# Side-chain swaps in a minibinder against a GrpB family protein

The target is a GrpB family protein, or possibly one domain of it.

Target sequence: MSSESGRNFGLGVGNKCVTLAVPNARWQEAYALEAAAIRKALGDISLDIQHIGSTSIPSIKAKPIIDIAVAVRRFDDGLACIRPMEEIGYCYVGTELVPDDHIFGRDIEGETRTHLVHIVEYNSTNWNRWLLFRDRLRAHPDLALAYEMLKIDLAGKYADNRAAYTASKKDFIEKVLAASGK

Starting binder: QSPEEEAKEVFEEIKELVGDEGNNFAAMRKVLAIVKKLDLSPETKKLVIEMFAKDLGFGDFDFDSFDFFGV

Structure prediction before any mutation:
Amino acid sequence: MSSESGRNFGLGVGNKCVTLAVPNARWQEAYALEAAAIRKALGDISLDIQHIGSTSIPSIKAKPIIDIAVAVRRFDDGLACIRPMEEIGYCYVGTELVPDDHIFGRDIEGETRTHLVHIVEYNSTNWNRWLLFRDRLRAHPDLALAYEMLKIDLAGKYADNRAAYTASKKDFIEKVLAASGK
Amino acid sequence: QSPEEEAKEVFEEIKELVGDEGNNFAAMRKVLAIVKKLDLSPETKKLVIEMFAKDLGFGDFDFDSFDFFGV
Repeated sequence: MSSESGRNFGLGVGNKCVTLAVPNARWQEAYALEAAAIRKALGDISLDIQHIGSTSIPSIKAKPIIDIAVAVRRFDDGLACIRPMEEIGYCYVGTELVPDDHIFGRDIEGETRTHLVHIVEYNSTNWNRWLLFRDRLRAHPDLALAYEMLKIDLAGKYADNRAAYTASKKDFIEKVLAASGK
Repeated sequence: QSPEEEAKEVFEEIKELVGDEGNNFAAMRKVLAIVKKLDLSPETKKLVIEMFAKDLGFGDFDFDSFDFFGV
């Protein structure tokens, strides 16, 4: 849906809304550049680096936030990543937002795009679920479209009720993952 | 006092403690550390974290496995 969703401020001109962007080949390019920088910074600590999240699904609109998954051998090896990631411009957020996930983030000044890096144990629940969800949506345009429409609908309906928004997205994701397990 | 009223007061107090961080990720890390140490109900902690997530731009993550301190 168009950027007109930004007109759902509800409180006039003081509100700010981040608009979903059409799929953009530049996102894959942005991922590739950042993945190369991360691989160089982390060396052999990183076992694999993958593009995840909505920008990794070329058929749907997404906020221009590049999500990157990095696999390490053991979860605690993520602690060794803190200094190298900070040296290339990331801020360590910690493991308190998502279980079993070392979250790093950075903004690009002058841009609205944000990079999020998720350093996790290889073959962990998070790693496998994120890749499976991505792969399912890549392979099934109907599921990708349904996810896009759900996110647009929820953003409109639950702008001030994050719990309901989060729960509804989680339900969809769980259904996609459960279907693929057959 | 309702959890919503308490959360609003706590939100403003933590905002003052954290100050003007130029990096929203560093700000969120500080918020989470402070909330973890406060003697608040799980419901109030969840509300405070949600207010900061909205304020700092964390509400639009594509990964819905957020577990704000298990609340």

All structures and binding outcomes here were computed, and none was measured.

## E50->D + D67->Y

Binder E50, in helix 3, grazed target R162, while binder D67, in a loop, brushed target P99. The variant ranked level with the baseline, the best design so far, and was set aside. In a shifted pose, D50 lay against target R162 and hydrogen-bonded to it through its own backbone, and Y67 skimmed target V98. Binder F66 lost V98, so gains and losses may have cancelled.

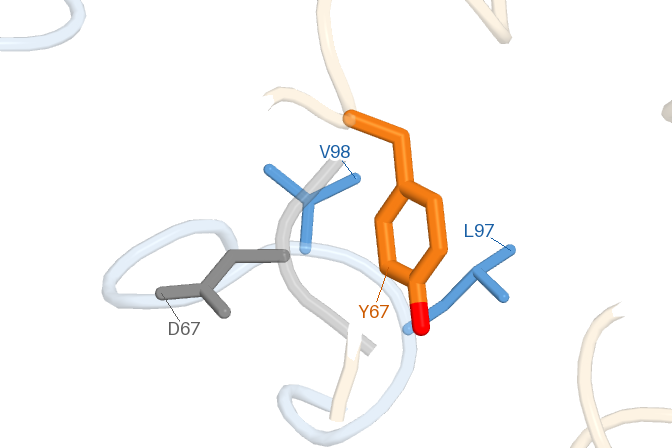
D67->Y near target L97 and V98, with the old binder laid onto the new pose; the old side chain is gray, the new one orange and target residues blue. The close-ups each come from a single predicted structure, whose polar contacts are dashed; only those that persist from model to model count as bonds in the text.

## N23->D + M28->F

Binder loop residue N23 lightly touched target C91, and M28 in helix 2 just reached target L97. This pair was expected to hurt and was dropped. The variant could not be placed reliably on the target, so contacts cannot show whether the added charge or the rigid ring mattered more.

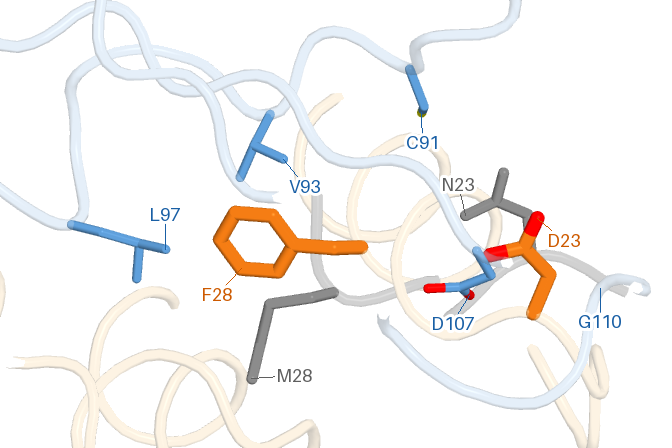
M28->F and N23->D with target C91, V93, L97 and D107.

## E50->L + D62->N

Binder E50 had only its faint contact with target R162. In the binder's loop, D62 formed a salt bridge with target K151 but sat near the like charge of target D67. Predicted binding was essentially unchanged, and the baseline stayed. The pose moved, L50 rested on target A163, and N62 found no lasting partner. Removing the charge may have traded an attraction for relief from a repulsion.

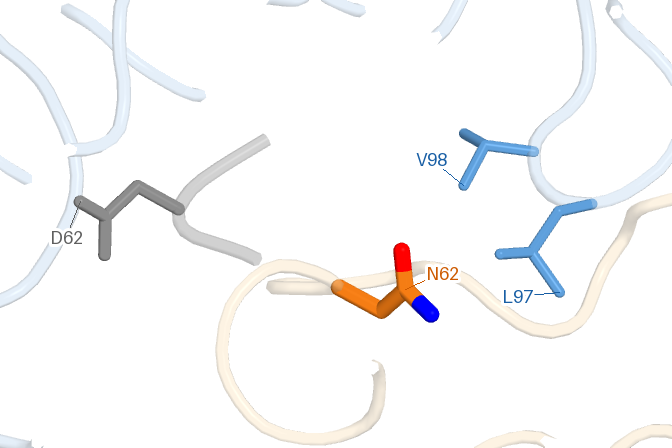
D62->N with target L97 and V98, the old binder laid onto the new pose.

## F25->Y + M28->E + F61->M

Binder F25, in helix 2, nestled against a target strand surface including C91, V93, G105, R106 and L116. Binder M28 grazed target L97, while loop residue F61 leaned on target L116 and made a backbone hydrogen bond to target K169. The variant was a poorer predicted binder and was discarded. With no dependable pose the cause is uncertain, though two swaps brought polar groups to largely nonpolar contacts.

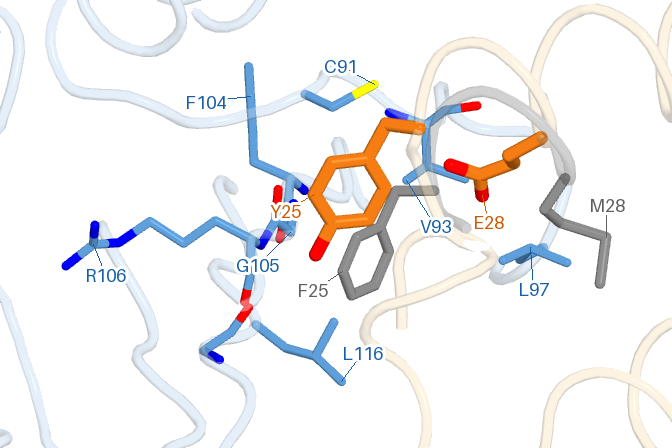
F25->Y and M28->E near target C91, V93, L97 and L116, the variant laid onto the earlier design's pose.

## R29->E + S65->T + F68->A

From helix 2, binder R29 hydrogen-bonded to the backbone of target Y92. In the binder's loop, S65 had no steady partner and F68 lay on target L97. The swaps were predicted to destabilize the complex and were not kept. No trustworthy pose emerged. Glutamate cannot donate arginine's hydrogen bond and alanine covers far less surface than phenylalanine, so either could have contributed.

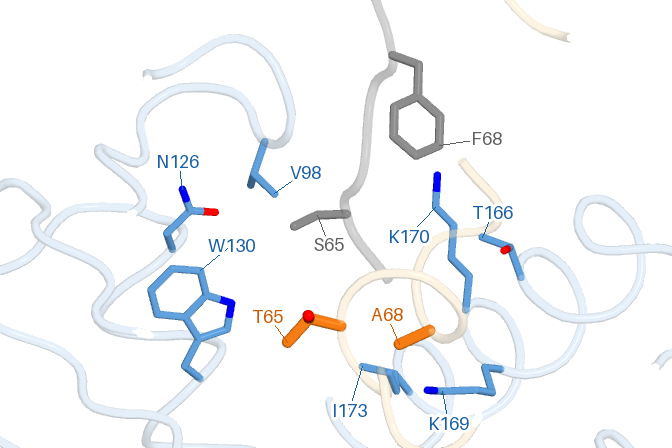
S65->T and F68->A with target V98, W130 and K169, the variant laid onto the earlier design's pose.

## N24->P + G59->S

Neither binder N24, at the start of helix 2, nor G59, in the loop after helix 3, held a steady target contact. The variant ranked higher and became the baseline. P24 settled against target G110, S59 brushed target K63, and the backbone of binder S65 gained a hydrogen bond to target W130. Proline often suits a helix's first turn, and replacing glycine restricts a loop, so either swap may have steadied the binding shape.

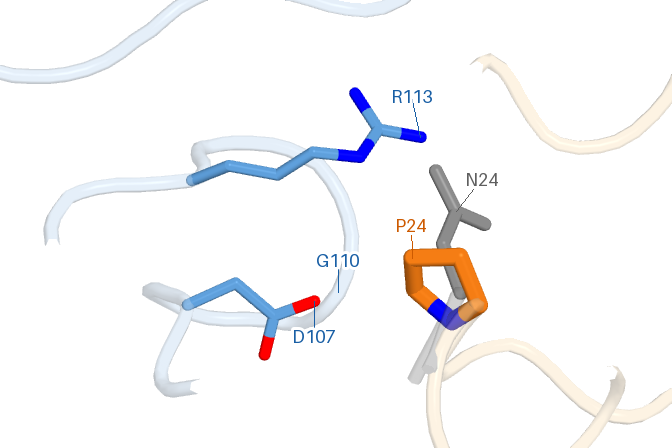
N24->P beside target D107, G110 and R113.

## F61->Y + D64->F + S65->N

In the new baseline's loop, F61 touched target I65, R113 and L116. Binder D64 hydrogen-bonded to target S54 and Y147, and binder S65 to target W130. The variant was neither a better nor a poorer predicted binder, and was not adopted. In an altered pose, Y61 kept target I65 and L116, F64 moved to target L97 and V98, and N65 met target K169. New nonpolar contact perhaps offset the lost hydrogen bonds.

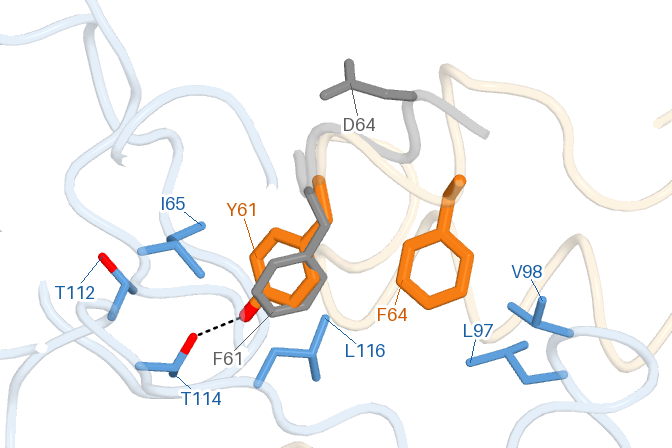
D64->F and F61->Y with target I65, L97, V98 and L116, the old binder laid onto the new pose.

## D60->I + V71->D

Binder loop residue D60 made a backbone hydrogen bond to target K63, and the terminal V71 had no regular partner. The variant ranked lower, leaving the baseline in place. The binder shifted, with I60 only skimming target K63 and D71 only skimming target K170. Binder F69 also lost its backbone pairing with target L97. A branched hydrophobic residue may fit poorly beside the positive K63.

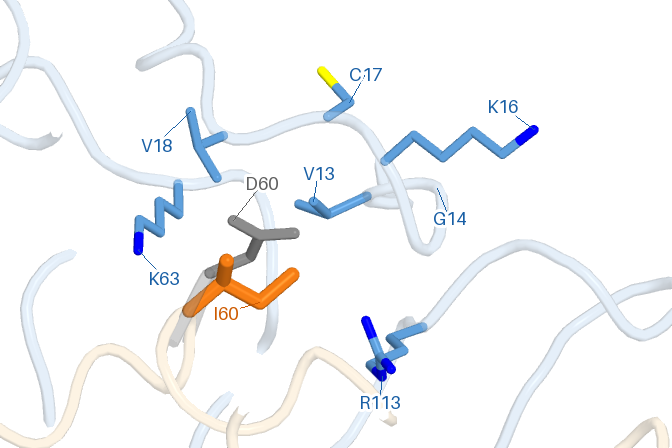
D60->I with target K16, K63 and R113.

## D60->I + D64->N

Here binder D60, bonded to target K63, was changed along with D64, the hydrogen-bond partner of target S54 and Y147. The combination was expected to hurt and was rejected. After a change of pose, I60 grazed target H118 and N64 grazed target T166, while binder R29 lost a salt bridge to target E86. Both variants containing I60 had fallen back, which casts suspicion on that swap without isolating it.

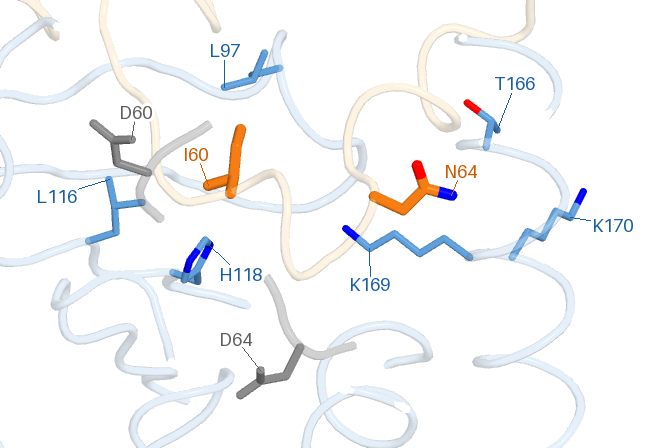
D64->N and D60->I with target H118, T166 and K169, the old binder laid onto the new pose.

## G22->K + A26->K + A53->L

Binder G22, in the loop before helix 2, brushed target G110, and A26 within that helix brushed target C91. Binder A53, in helix 3, had no steady contact. These swaps were predicted to stabilize the complex, and all were carried forward. K26 lay against target C91, L53 just reached target L97 and R162, and K22 had no fixed partner. Longer side chains may have filled space at the interface edge, but binder M28 lost its contacts, so the picture only partly explains the gain.

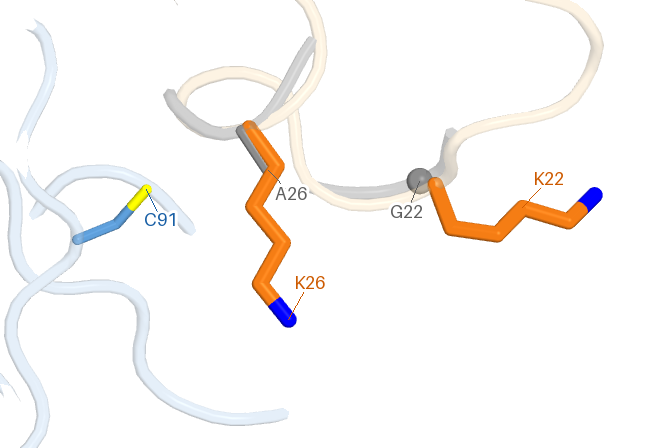
A26->K and G22->K with target C91.

## K54->D + D62->P + F68->K

Binder K54, in helix 3, had no lasting contact. Binder D62 now hydrogen-bonded to target S54 and formed salt bridges with target K151 and K169, while F68 covered target L97 and V98. The result was a poorer predicted binder, and it was dropped. In the displaced pose, D54 met target R162, K68 met target P99, and P62 held nothing steadily. Losing D62's polar network is a plausible cause, as are proline's backbone constraint and the missing ring at 68.

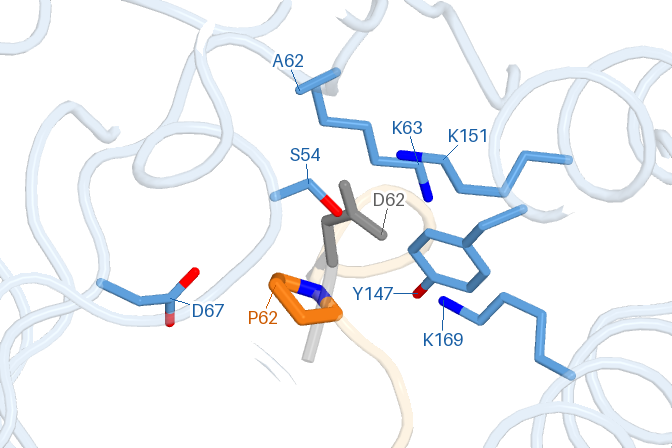
D62->P among target S54, D67, Y147, K151 and K169.

## I49->L + F61->R

Binder I49, in helix 3, lightly touched target L97, and F61 rested on target L116. This variant ranked below the baseline and went no further. L49 had no steady contact, and R61 lay against target A155 in a changed pose. Binder D62 lost its hydrogen bond and salt bridges, suggesting that the ring at 61 had helped position its neighbour.

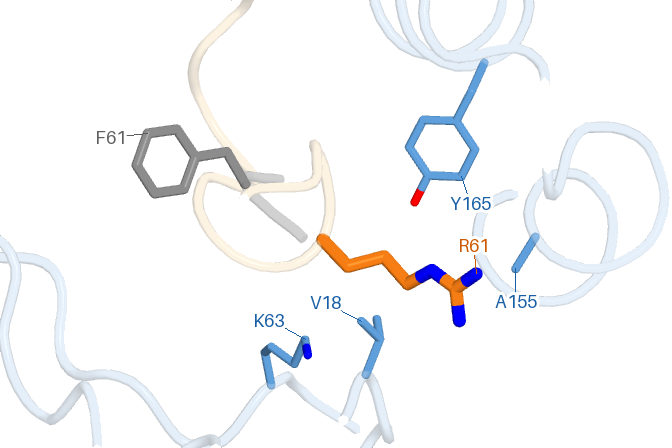
F61->R near target K63, A155 and Y165, the old binder laid onto the new pose.

## K54->D + D64->L + G70->N

Binder K54 still lacked a partner, D64 touched target G53 and hydrogen-bonded to target Y147, and G70, near the binder's end, skimmed target L97 and P99. The variant was a better predicted binder and took over as the baseline. D54 lay against target R162, L64 against target W130, and N70 had no steady contact. An acid suits arginine and leucine suits tryptophan's flat ring, so either may have helped. K54->D had also appeared in a lower-ranked variant, where its companions perhaps outweighed it.

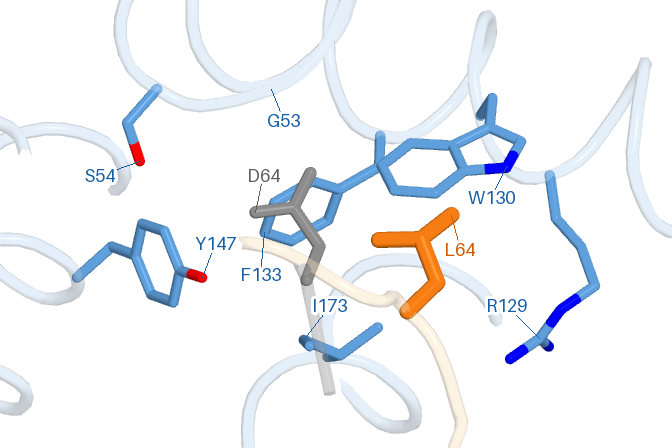
D64->L with target G53, S54, W130 and Y147.

## F25->Y + K26->F + F61->N

Binder F25 occupied its patch around target V93 and G105, K26 lay on target C91, and F61 contacted target I65, R113 and L116. The swaps were predicted to destabilize the complex, so the baseline stood. Y25 gained a hydrogen bond to target D107 but lost target L116, and F26 kept C91. N61 hydrogen-bonded to target D67 and retained only L116 of its old partners. The new polar bonds apparently did not repay the lost nonpolar contact.

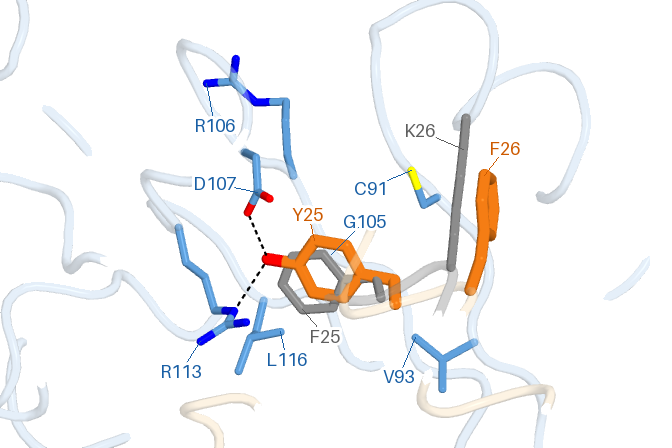
F25->Y and K26->F against target C91, V93, D107 and L116.

## D55->E + D62->P

Binder D55, in helix 3, had no regular contact. Binder D62 hydrogen-bonded to target S54 and Y147 and paired with target K151, despite the nearby target D67. The variant ranked lower and was abandoned. The pose shifted, leaving E55 just touching target N15 and P62 just touching target D67. Proline again erased the polar network. Since asparagine had been tolerated here in the starting design, the trouble may go beyond lost charge to the loop's shape.

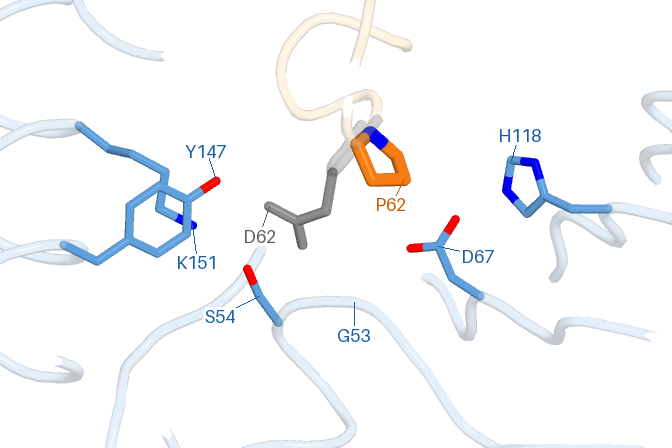
D62->P with target S54, D67, Y147 and K151.

## L53->I + F68->H

Binder L53 sat against target L97 and R162, while F68 by now only grazed L97. The pair was expected to help and entered the baseline. I53 kept target L97, and H68 lightly touched target E96, L97 and P99. These contacts explain little, but elsewhere binder D60 and D67 gained salt bridges to target R113 and K170 respectively, and binder L64 reached L97. The benefit may have come from the loop settling differently.

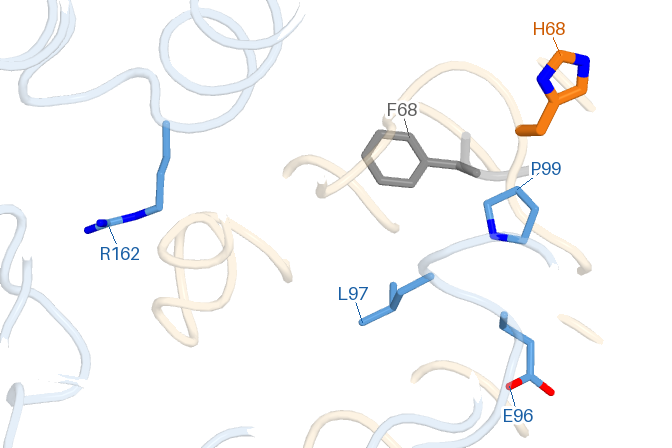
F68->H near target E96, L97 and P99.

## D55->E + F58->L

Binder D55 brushed target N15 and K16, and loop residue F58 lay on target L97. The variant ranked about even with the baseline, which was retained. E55 had no steady partner, L58 moved to target R113, and binder D60 lost its salt bridge to that arginine. Exchanging these contacts seemed to matter little.

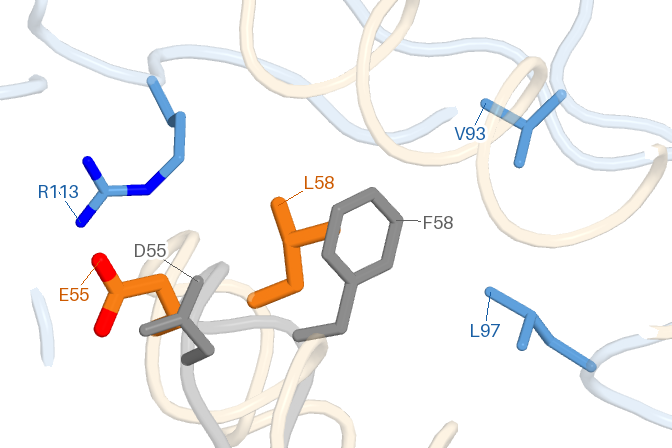
F58->L and D55->E with target V93, L97 and R113.

## The best design

The best design came from the L53->I + F68->H variant and ranked far higher than the start, with a confidently modelled interface. Overall it carried G22->K + N24->P + A26->K + A53->I + K54->D + G59->S + D64->L + F68->H + G70->N.

Final binder: QSPEEEAKEVFEEIKELVGDEKNPFKAMRKVLAIVKKLDLSPETKKLVIEMFIDDLGFSDFDFLSFDHFNV

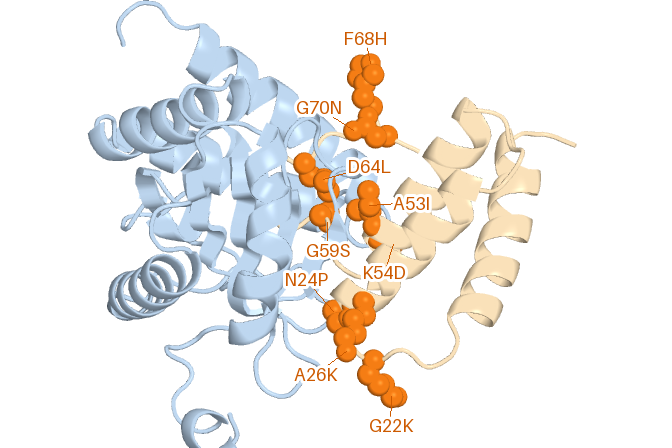
The whole final complex, with the target pale blue, the binder pale orange and side chains that differ from the start as orange spheres.

## What this target wants from a binder

The predictions favor a hydrophobic core in two parts. Binder F25 covered the target's strand surface around C91, V93 and L116, with binder F61 on target L116 and H118. Meanwhile, binder M28, L32, I53, F58, L64 and F69 gathered around target L97. Binder F63 added contact with target W130, and F66 with target A163 and T166.

Around that core, the predictions favor complementary charges. Binder D54 paired with target R162, D60 with target K63 and R113, and D67 with target K170. Binder D62 paired with target K169 and hydrogen-bonded to target S54 and Y147. The binder's positive R29 and K36 met target E86 and E96, respectively. Proline at binder position 24 and serine at 59 also belonged to the favored design.

The predictions argue against proline at binder position 62, isoleucine at 60, tyrosine at 25, and giving up the aromatic ring at 61. Every variant changed several residues at once, so these preferences are inferences from combinations.